The target is a glutathione-specific gamma-glutamylcyclotransferase from Rhodospirillales, possibly one domain of the full protein.

Target sequence: MKDEQEISVSRQGLERGDLHRMIAQSGWGHLLLDERQLAQSLASVRPPDDACWVFAYGSLLWNPLFDPVERRDARLAGYHRRFCFWIHAGRASPGHPGLMMGLMPGGTCRGQVLRIAPDRAAEELSLLWRREMVTGAYAPRLLPVATPQGVVRAVTFVANSRHPTFAGALAPERVAAAVAAAEGPLGRNSDYLWRTVDALRRLGIPDQGLERVARHLG

The starting design is a 63-residue minibinder: MSELDKVKEYNKKYLKVVEYFDQLDPEEVKDKEFMEATSRLIMRGTEEDIEKMLELLKKHFDK

Predicted structure:
């Protein structure tokens, strides 16, 4: 009975502007970036088409919305994954705000790098920016990322701590309470957590922070 | 040294930094020098920044 559309952003929905509309209708539309801002942001970090890697550490692990031509286990030095942004749309609502993951300074982060086909790079990066940079909560970077086959430079969305929705470092029980309560048109906030935790477990990636949050959910 | 050789050298040092960071307890390295070196590495990432980070990491783990 459960459909993948109930628990994830769909490519067609993103192309229609569904995420943009949800945020516009949430009362937080003043945070939306316009097409010019998205294009300028992308241009500032755009990798070569023949070496277009994206570092996946959250929903891109289980819902990348493109077919990568290559995946590698990956380690990013100097950042760690955590819930650090409030959200009011998508898997949340204005009355029941939820949380979104980002990369905060310190530690390491294990995930994957996903390679976009060279002839698809322009289209896929544009769609990726529409998804990830919809309110400018992240600061996109082109960063070195370690893989078993060597270092690649990967598009990486790290937290912009000056963004109005930045939550900082919340205690695991506070994160769990918010994630458990929040729901919106794209489904429950807790499904986002569980999908990410499940993806990390399948990859053999330990993440004590997310596991602590998950334990508080039960 | 060719540009390819410079990239290979940088990558070797970066991989070593990653290996050290994987073993690192963040609570053990909160001093200002370590934090500033980490910030320069992630913000700039020059060869000098990697060298400084490796110096501090080796000192920490060689105690």
């Amino acid at each position: 009975m459960k459909d993948e559309q109930e628990i994830s952003v769909s490519r067609q929905g993103l192309e229609r502007g569904d995420l943009h509309r949800m945020i516009a209708q949430s009362g937080w539309g003043h945070l939306l970036l316009d097409e010019r801002q998205l294009a300028q942001s992308l241009a500032s970090v755009r990798p070569p088409d023949d070496a277009c890697w994206v570092f996946a550490y959250g929903s891109l692990l289980w819902n990348p919305l493109f077919d990568p031509v290559e995946r590698r286990d990956a380690r990013l030095a100097g950042y760690h994954r955590r819930f650090c942004f409030w959200i009011h749309a998508g898997r949340a609502s204005p009355g029941h705000p939820g949380l979104m993951m980002g990369l905060m300074p310190g530690g390491t982060c294990r995930g994957q790098v996903l390679r976009i086909a060279p002839d698809r790079a322009a289209e896929e990066l544009s769609l990726l920016w529409r998804r990830e940079m919809v309110t400018g909560a992240y600061a996109p970077r082109l960063l070195p990322v370690a893989t078993p086959q060597g270092v690649v430079r990967a598009v990486t969305f790290v937290a912009n701590s000056r963004h109005p929705t930045f939550a900082g470092a919340l205690a695991p029980e506070r994160v769990a309470a918010a994630v458990a309560a929040a729901e919106g048109p794209l489904g429950r906030n807790s499904d986002y957590l569980w999908r990410t935790v499940d993806a990390l477990r399948r990859l053999g990636i330990p993440d004590q922070g997310l596991e602590r949050v998950a334990r508080h959910l039960g | 040294m060719s540009e390819l050789d410079k990239v290979k050298e940088y990558n070797k040092k970066y991989l070593k930094v990653v290996e050290y960071f994987d073993q690192l307890d963040p609570e053990e390295v909160k001093d200002k020098e370590f934090m500033e070196a980490t910030s320069r590495l992630i913000m700039r990432g020059t060869e000098e920044d990697i060298e400084k980070m490796l110096e501090l990491l080796k000192k920490h783990f060689d105690k």

The site is mostly beta strand, spanning the target segments Arg75 to Arg82, Pro105 to Thr108 and Arg141 to Arg153, with Gly78 and Gly150 in loops. It mixes arginines with nonpolar side chains and glycines, and the binder meets it with helices 1 and 2.

All structures and outcomes here are computed, and none has been checked by experiment. Each candidate makes one mutation in the incumbent, the best binder so far, and is compared with it.

## Candidate 1: Asp22Tyr

Binder Asp22, on helix 1, forms a salt bridge with target Arg75 and a hydrogen bond with target Thr108. With tyrosine there, the candidate is predicted to underperform the incumbent by a wide margin and is dropped. The model cannot place it reliably on the target. A neutral ring cannot keep the salt bridge, and its bulk probably fits poorly where a short carboxylate sat.

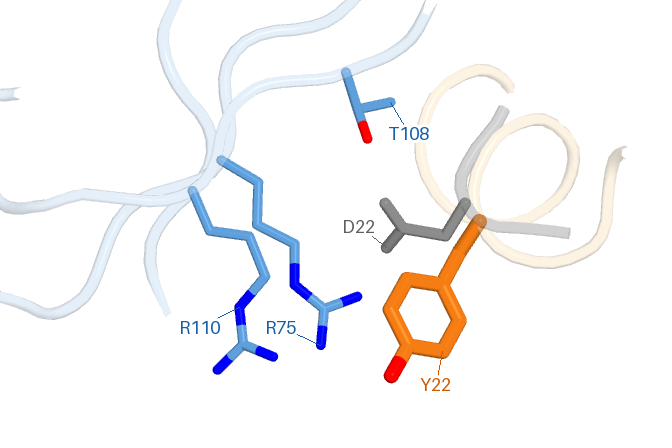
Asp22Tyr laid onto the incumbent's pose near target Arg75, Thr108 and Arg110, with the old side chain gray, the new one orange and target residues blue. Here and below, any dashes link polar atoms that lie close in one sampled model; the description keeps to bonds found in a majority of the models.

## Candidate 2: Leu15Val

Leu15, on helix 1, rests against target Ala146 and Val151. The prediction for valine is binding on par with the incumbent, which stays. Val15 only grazes target Val151, and binder Val18 loses its contact with target Ala146. Since this costs nothing evident, the leucine's packing seems to contribute little.

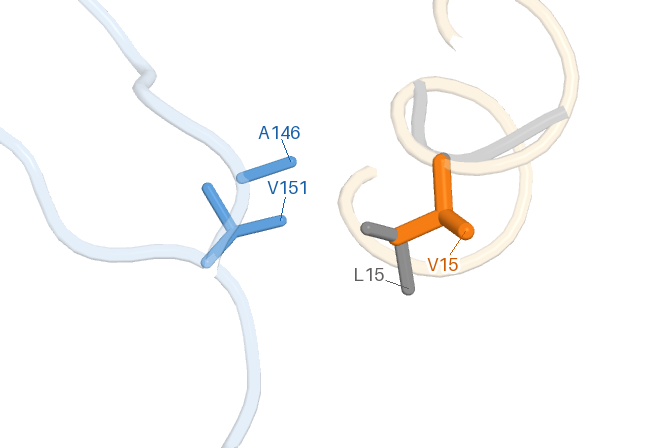
Leu15Val beside target Ala146 and Val151.

## Candidate 3: Phe21His

The ring of Phe21, on helix 1, lies over target Ala77, Gly78 and Thr108. Scoring the histidine suggests poorer binding, and it is set aside. No dependable bound arrangement emerges. Alanine and glycine leave a shallow surface that a flat, nonpolar ring can cover, and the smaller, more polar imidazole probably suits it less.

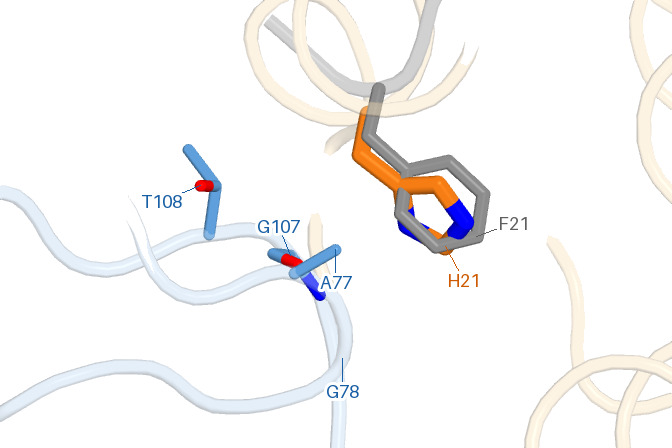
Phe21His with target Ala77, Gly78, Gly107 and Thr108.

## Candidate 4: Asp22Arg

This mutation reverses the charge of the binder aspartate that pairs with target Arg75 and hydrogen bonds to Thr108. The candidate is predicted to fall far short of the incumbent and is discarded. Its position on the target is uncertain. Repulsion from Arg75 is plausible, but the neutral tyrosine also fares badly, so the shared cause is more likely the loss of the short acidic side chain.

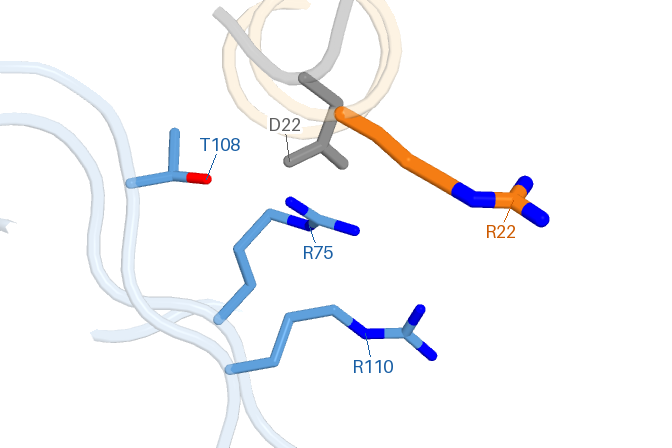
Asp22Arg near target Arg75, Thr108 and Arg110.

## Candidate 5: Asn11Leu

Asn11, on helix 1, sits against target Val151. With leucine, modelled binding is much looser, and the incumbent holds. The complex has no well-defined arrangement. A hydrophobic residue would seem a natural partner for valine, so the contact does not explain the result; the polar amide may matter.

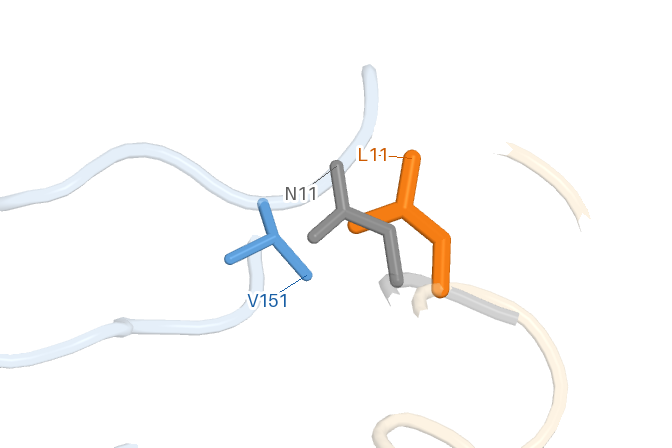
Asn11Leu next to target Val151.

## Candidate 6: Tyr14Trp

Tyr14, on helix 1, touches target Ala77, Pro144, Val145 and Val151, and hydrogen bonds to the backbone of Ala77 and Pro144. The calculation suggests poorer binding with tryptophan, which is not kept. The binder cannot be docked with confidence. The indole is still aromatic, but it is wider and has no hydroxyl, so it probably matches this patch less closely.

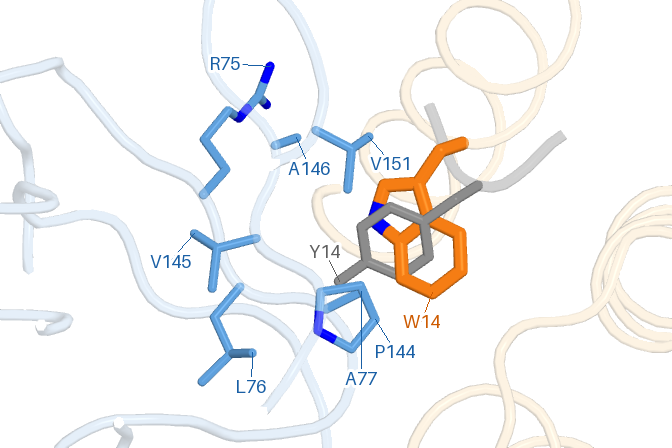
Tyr14Trp among target residues including Ala77, Pro144, Val145 and Val151.

## Candidate 7: Asn11Thr

Threonine replaces the binder asparagine beside target Val151. This candidate is predicted to underperform the incumbent heavily and goes no further. It has no trustworthy placement. Polarity alone is evidently not enough here. Like leucine, threonine lacks the amide, and its beta branching is also unfavorable in a helix.

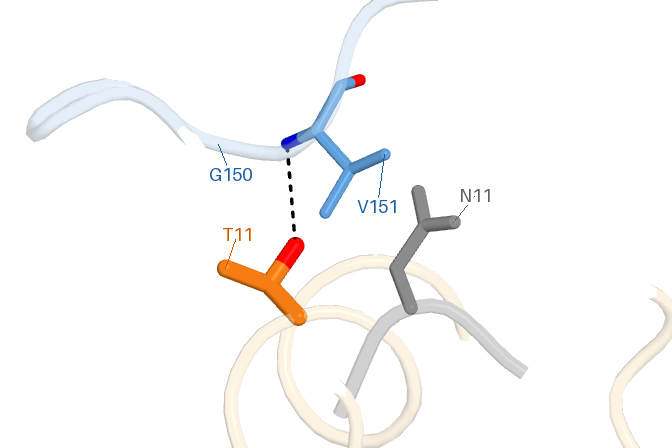
Asn11Thr near target Gly150 and Val151.

## Candidate 8: Tyr14Ile

Isoleucine replaces the binder tyrosine that spans target Ala77, Pro144, Val145 and Val151. The forecast is far looser binding, so the incumbent remains. The model gives no reliable complex. A short, branched side chain probably cannot cover the same surface, and it offers no hydrogen bond to the target backbone.

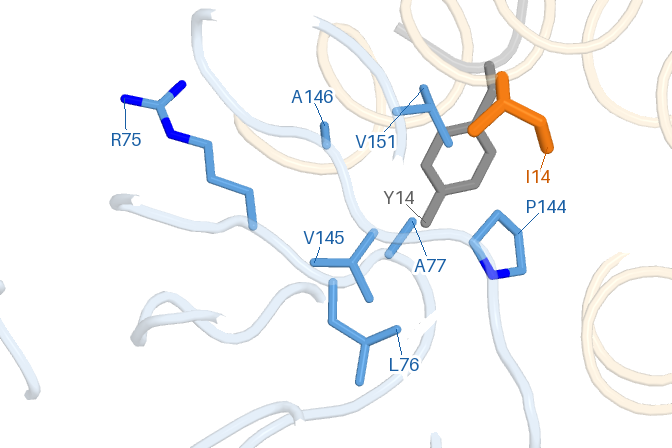
Tyr14Ile among target residues including Ala77, Pro144, Val145 and Val151.

## Candidate 9: Ser39Glu

Ser39, on helix 2, has no steady contact with the target. Scoring the glutamate suggests better binding, and this candidate becomes the incumbent. Glu39 forms a salt bridge with target Arg141, likely the main gain, as it brings both reach and a complementary charge.

Other contacts shift too. Binder Asn11 now touches target Gly150 and hydrogen bonds to the backbone of Val151, while binder Pro26 meets target His80. Binder Tyr14 loses its contacts with target Ala77 and Val145, including the hydrogen bond to Ala77.

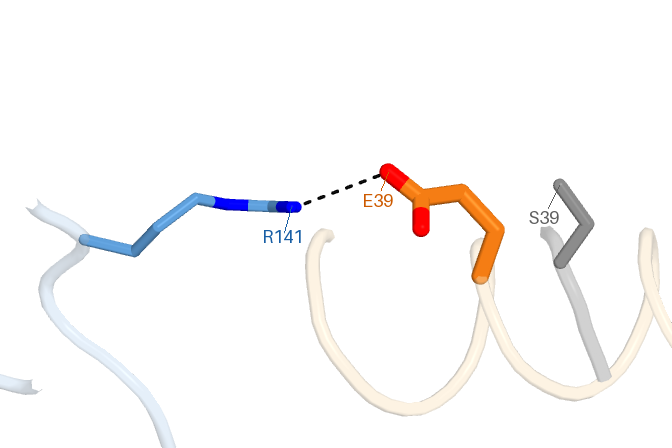
Ser39Glu with target Arg141.

## Candidate 10: Tyr14His

In the new incumbent, Tyr14 lies against target Pro144, Ala146 and Val151. With histidine, the binder is predicted to perform far worse, and the mutation is dropped. Its bound position is unresolved. The small, polar ring probably covers these nonpolar residues poorly. Tryptophan also loses ground, so the size and shape of the ring seem to matter as well as aromaticity.

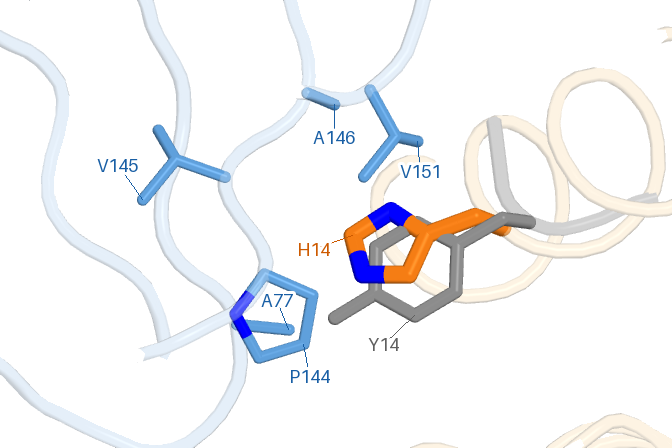
Tyr14His with target Ala77, Pro144, Val145, Ala146 and Val151.

## Candidate 11: Asn11Tyr

Binder Asn11 contacts target Gly150 and hydrogen bonds to the backbone of Val151. Computed binding with tyrosine is much looser, leaving the incumbent in place. No convincing complex is found. Leucine, threonine and tyrosine differ widely yet all fare badly, which suggests that a compact amide is what fits against this stretch of target backbone.

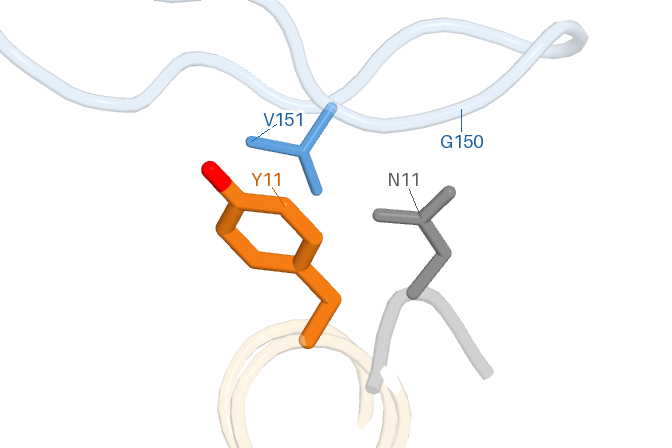
Asn11Tyr near target Gly150 and Val151.

## Candidate 12: Leu15Arg

Binder Leu15 now only brushes target Arg75, Ala146 and Thr147. Modelling the arginine suggests far poorer binding, and it is not retained. The binder's placement becomes unreliable. Since valine is tolerated, lost packing is an unlikely cause. More probably, a long, positive side chain is unwelcome so close to target Arg75.

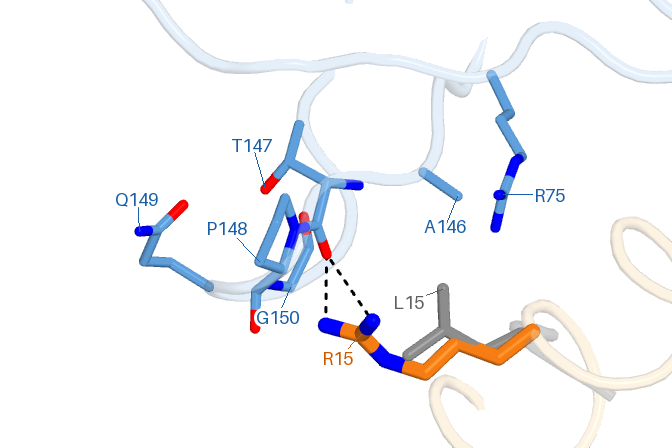
Leu15Arg near target Arg75 and the stretch from Ala146 to Gly150.

## Candidate 13: Glu39Gln

Binder Glu39 makes the salt bridge with target Arg141. With glutamine, the candidate is predicted to underperform the incumbent, so glutamate stays. Gln39 loses the bridge and makes only glancing contact with target Tyr79. The two side chains are nearly the same size, which points to the negative charge as the source of glutamate's advantage.

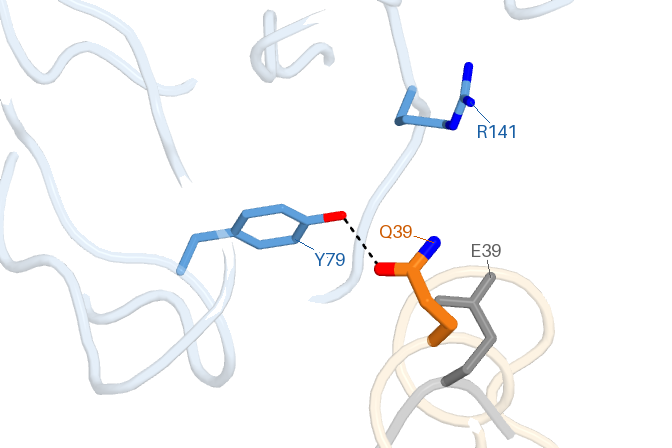
Glu39Gln with target Tyr79 and Arg141.

## Candidate 14: Met43Ser

Met43, on helix 2, leans against target Arg141. The prediction for serine is tighter binding, and this candidate takes over as incumbent, keeping Glu39. Ser43 has only faint contact with target Arg141 and Arg153, so new contacts do not explain the gain. A small polar residue may simply sit more easily between the arginines than a long nonpolar one.

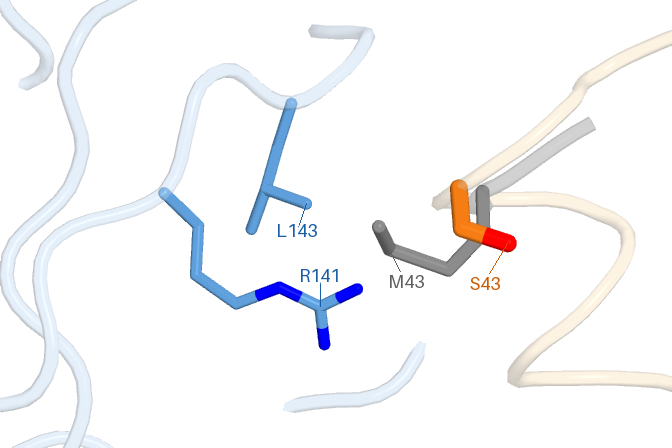
Met43Ser with target Arg141 and Leu143.

## Candidate 15: Phe21Tyr

Binder Phe21 covers target Ala77 and Gly78. Scoring the tyrosine suggests poorer binding, and phenylalanine is kept. Tyr21 preserves both contacts and also reaches target Gly107 and Thr108, so a wider footprint does not ensure a better prediction. As with histidine, the likely cost is a polar group on a surface that favors a nonpolar ring.

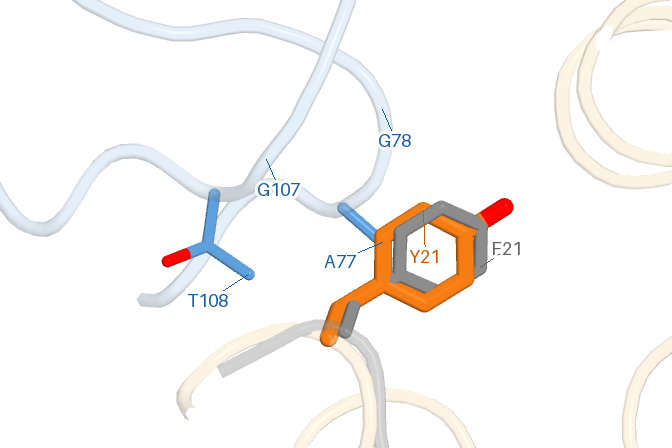
Phe21Tyr with target Ala77, Gly78, Gly107 and Thr108.

## Candidate 16: Tyr14Arg

Binder Tyr14 rests on target Pro144 and Val151. With arginine, the candidate is predicted to trail the incumbent by a long way and is discarded. The model settles on no credible arrangement. A flexible, charged chain is probably a poor cover for proline and valine. Together with the other substitutions here, this suggests a close fit to the tyrosine ring.

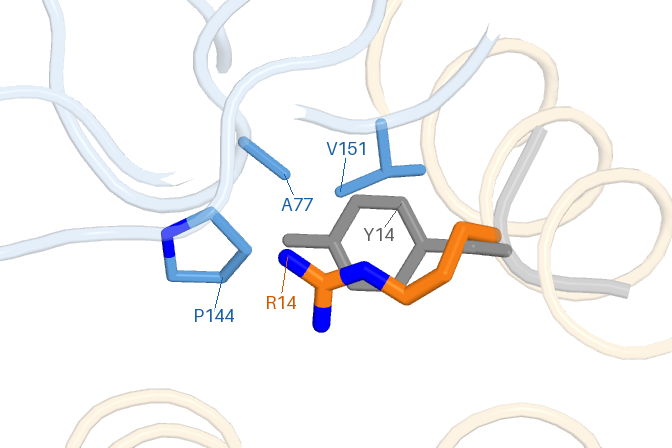
Tyr14Arg laid onto the incumbent's pose near target Ala77, Pro144 and Val151.

## Candidate 17: Ile42Leu

Ile42, on helix 2, contacts target Tyr79, Arg141, Leu143 and Pro144. Modelled binding with leucine is tighter, and the candidate becomes the incumbent. Leu42 keeps the contacts with Tyr79 and Pro144, gives up the others, and hydrogen bonds through its backbone to target Arg153. Binder Tyr10 also gains contact with target Val151. Moving the side chain's branch point outward may let the helix seat differently while preserving hydrophobic packing.

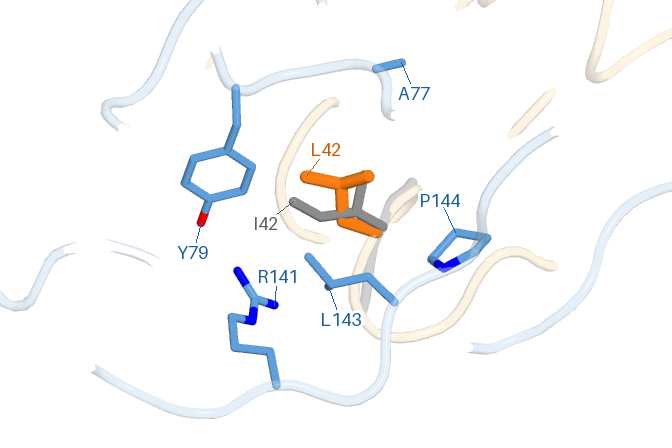
Ile42Leu with target Ala77, Tyr79, Arg141, Leu143 and Pro144.

## The resulting design

The best design carries Ser39Glu/Ile42Leu/Met43Ser, all on helix 2. It is predicted to bind far better than the starting design, and its interface is modelled with confidence.

Final sequence: MSELDKVKEYNKKYLKVVEYFDQLDPEEVKDKEFMEATERLLSRGTEEDIEKMLELLKKHFDK

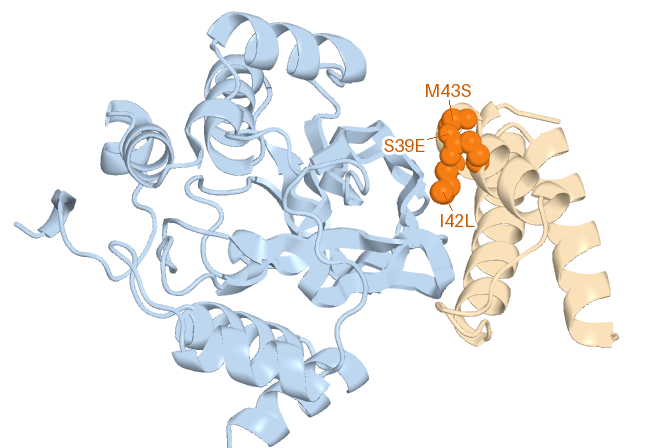
The whole final complex, with the target pale blue, the binder pale orange and the side chains that differ from the start as orange spheres.

## What this target wants

The predictions favor acidic side chains opposite the target's arginines: binder Asp22 against Arg75, with a hydrogen bond to Thr108, and binder Glu39 against Arg141. Binder Glu27 also pairs with target Arg82, though no candidate tests it.

Along helix 1, they favor specific shapes. Binder Asn11 offers a compact amide to the backbone of target Val151, Tyr14 covers target Pro144 and Val151, and Phe21 lays a nonpolar ring over target Ala77, Gly78 and Gly107. Binder position 15 is more forgiving and accepts leucine or valine.

On helix 2, the predictions favor leucine at 42, against target Tyr79 and Pro144, and a small serine at 43. The backbones of binder Leu42 and Arg44 hydrogen bond to target Arg153.

The changes predicted to hurt are removing the negative charge at binder position 22 or 39, placing arginine at 14, 15 or 22, putting a more polar ring at 21, and every tested replacement of Asn11 or Tyr14.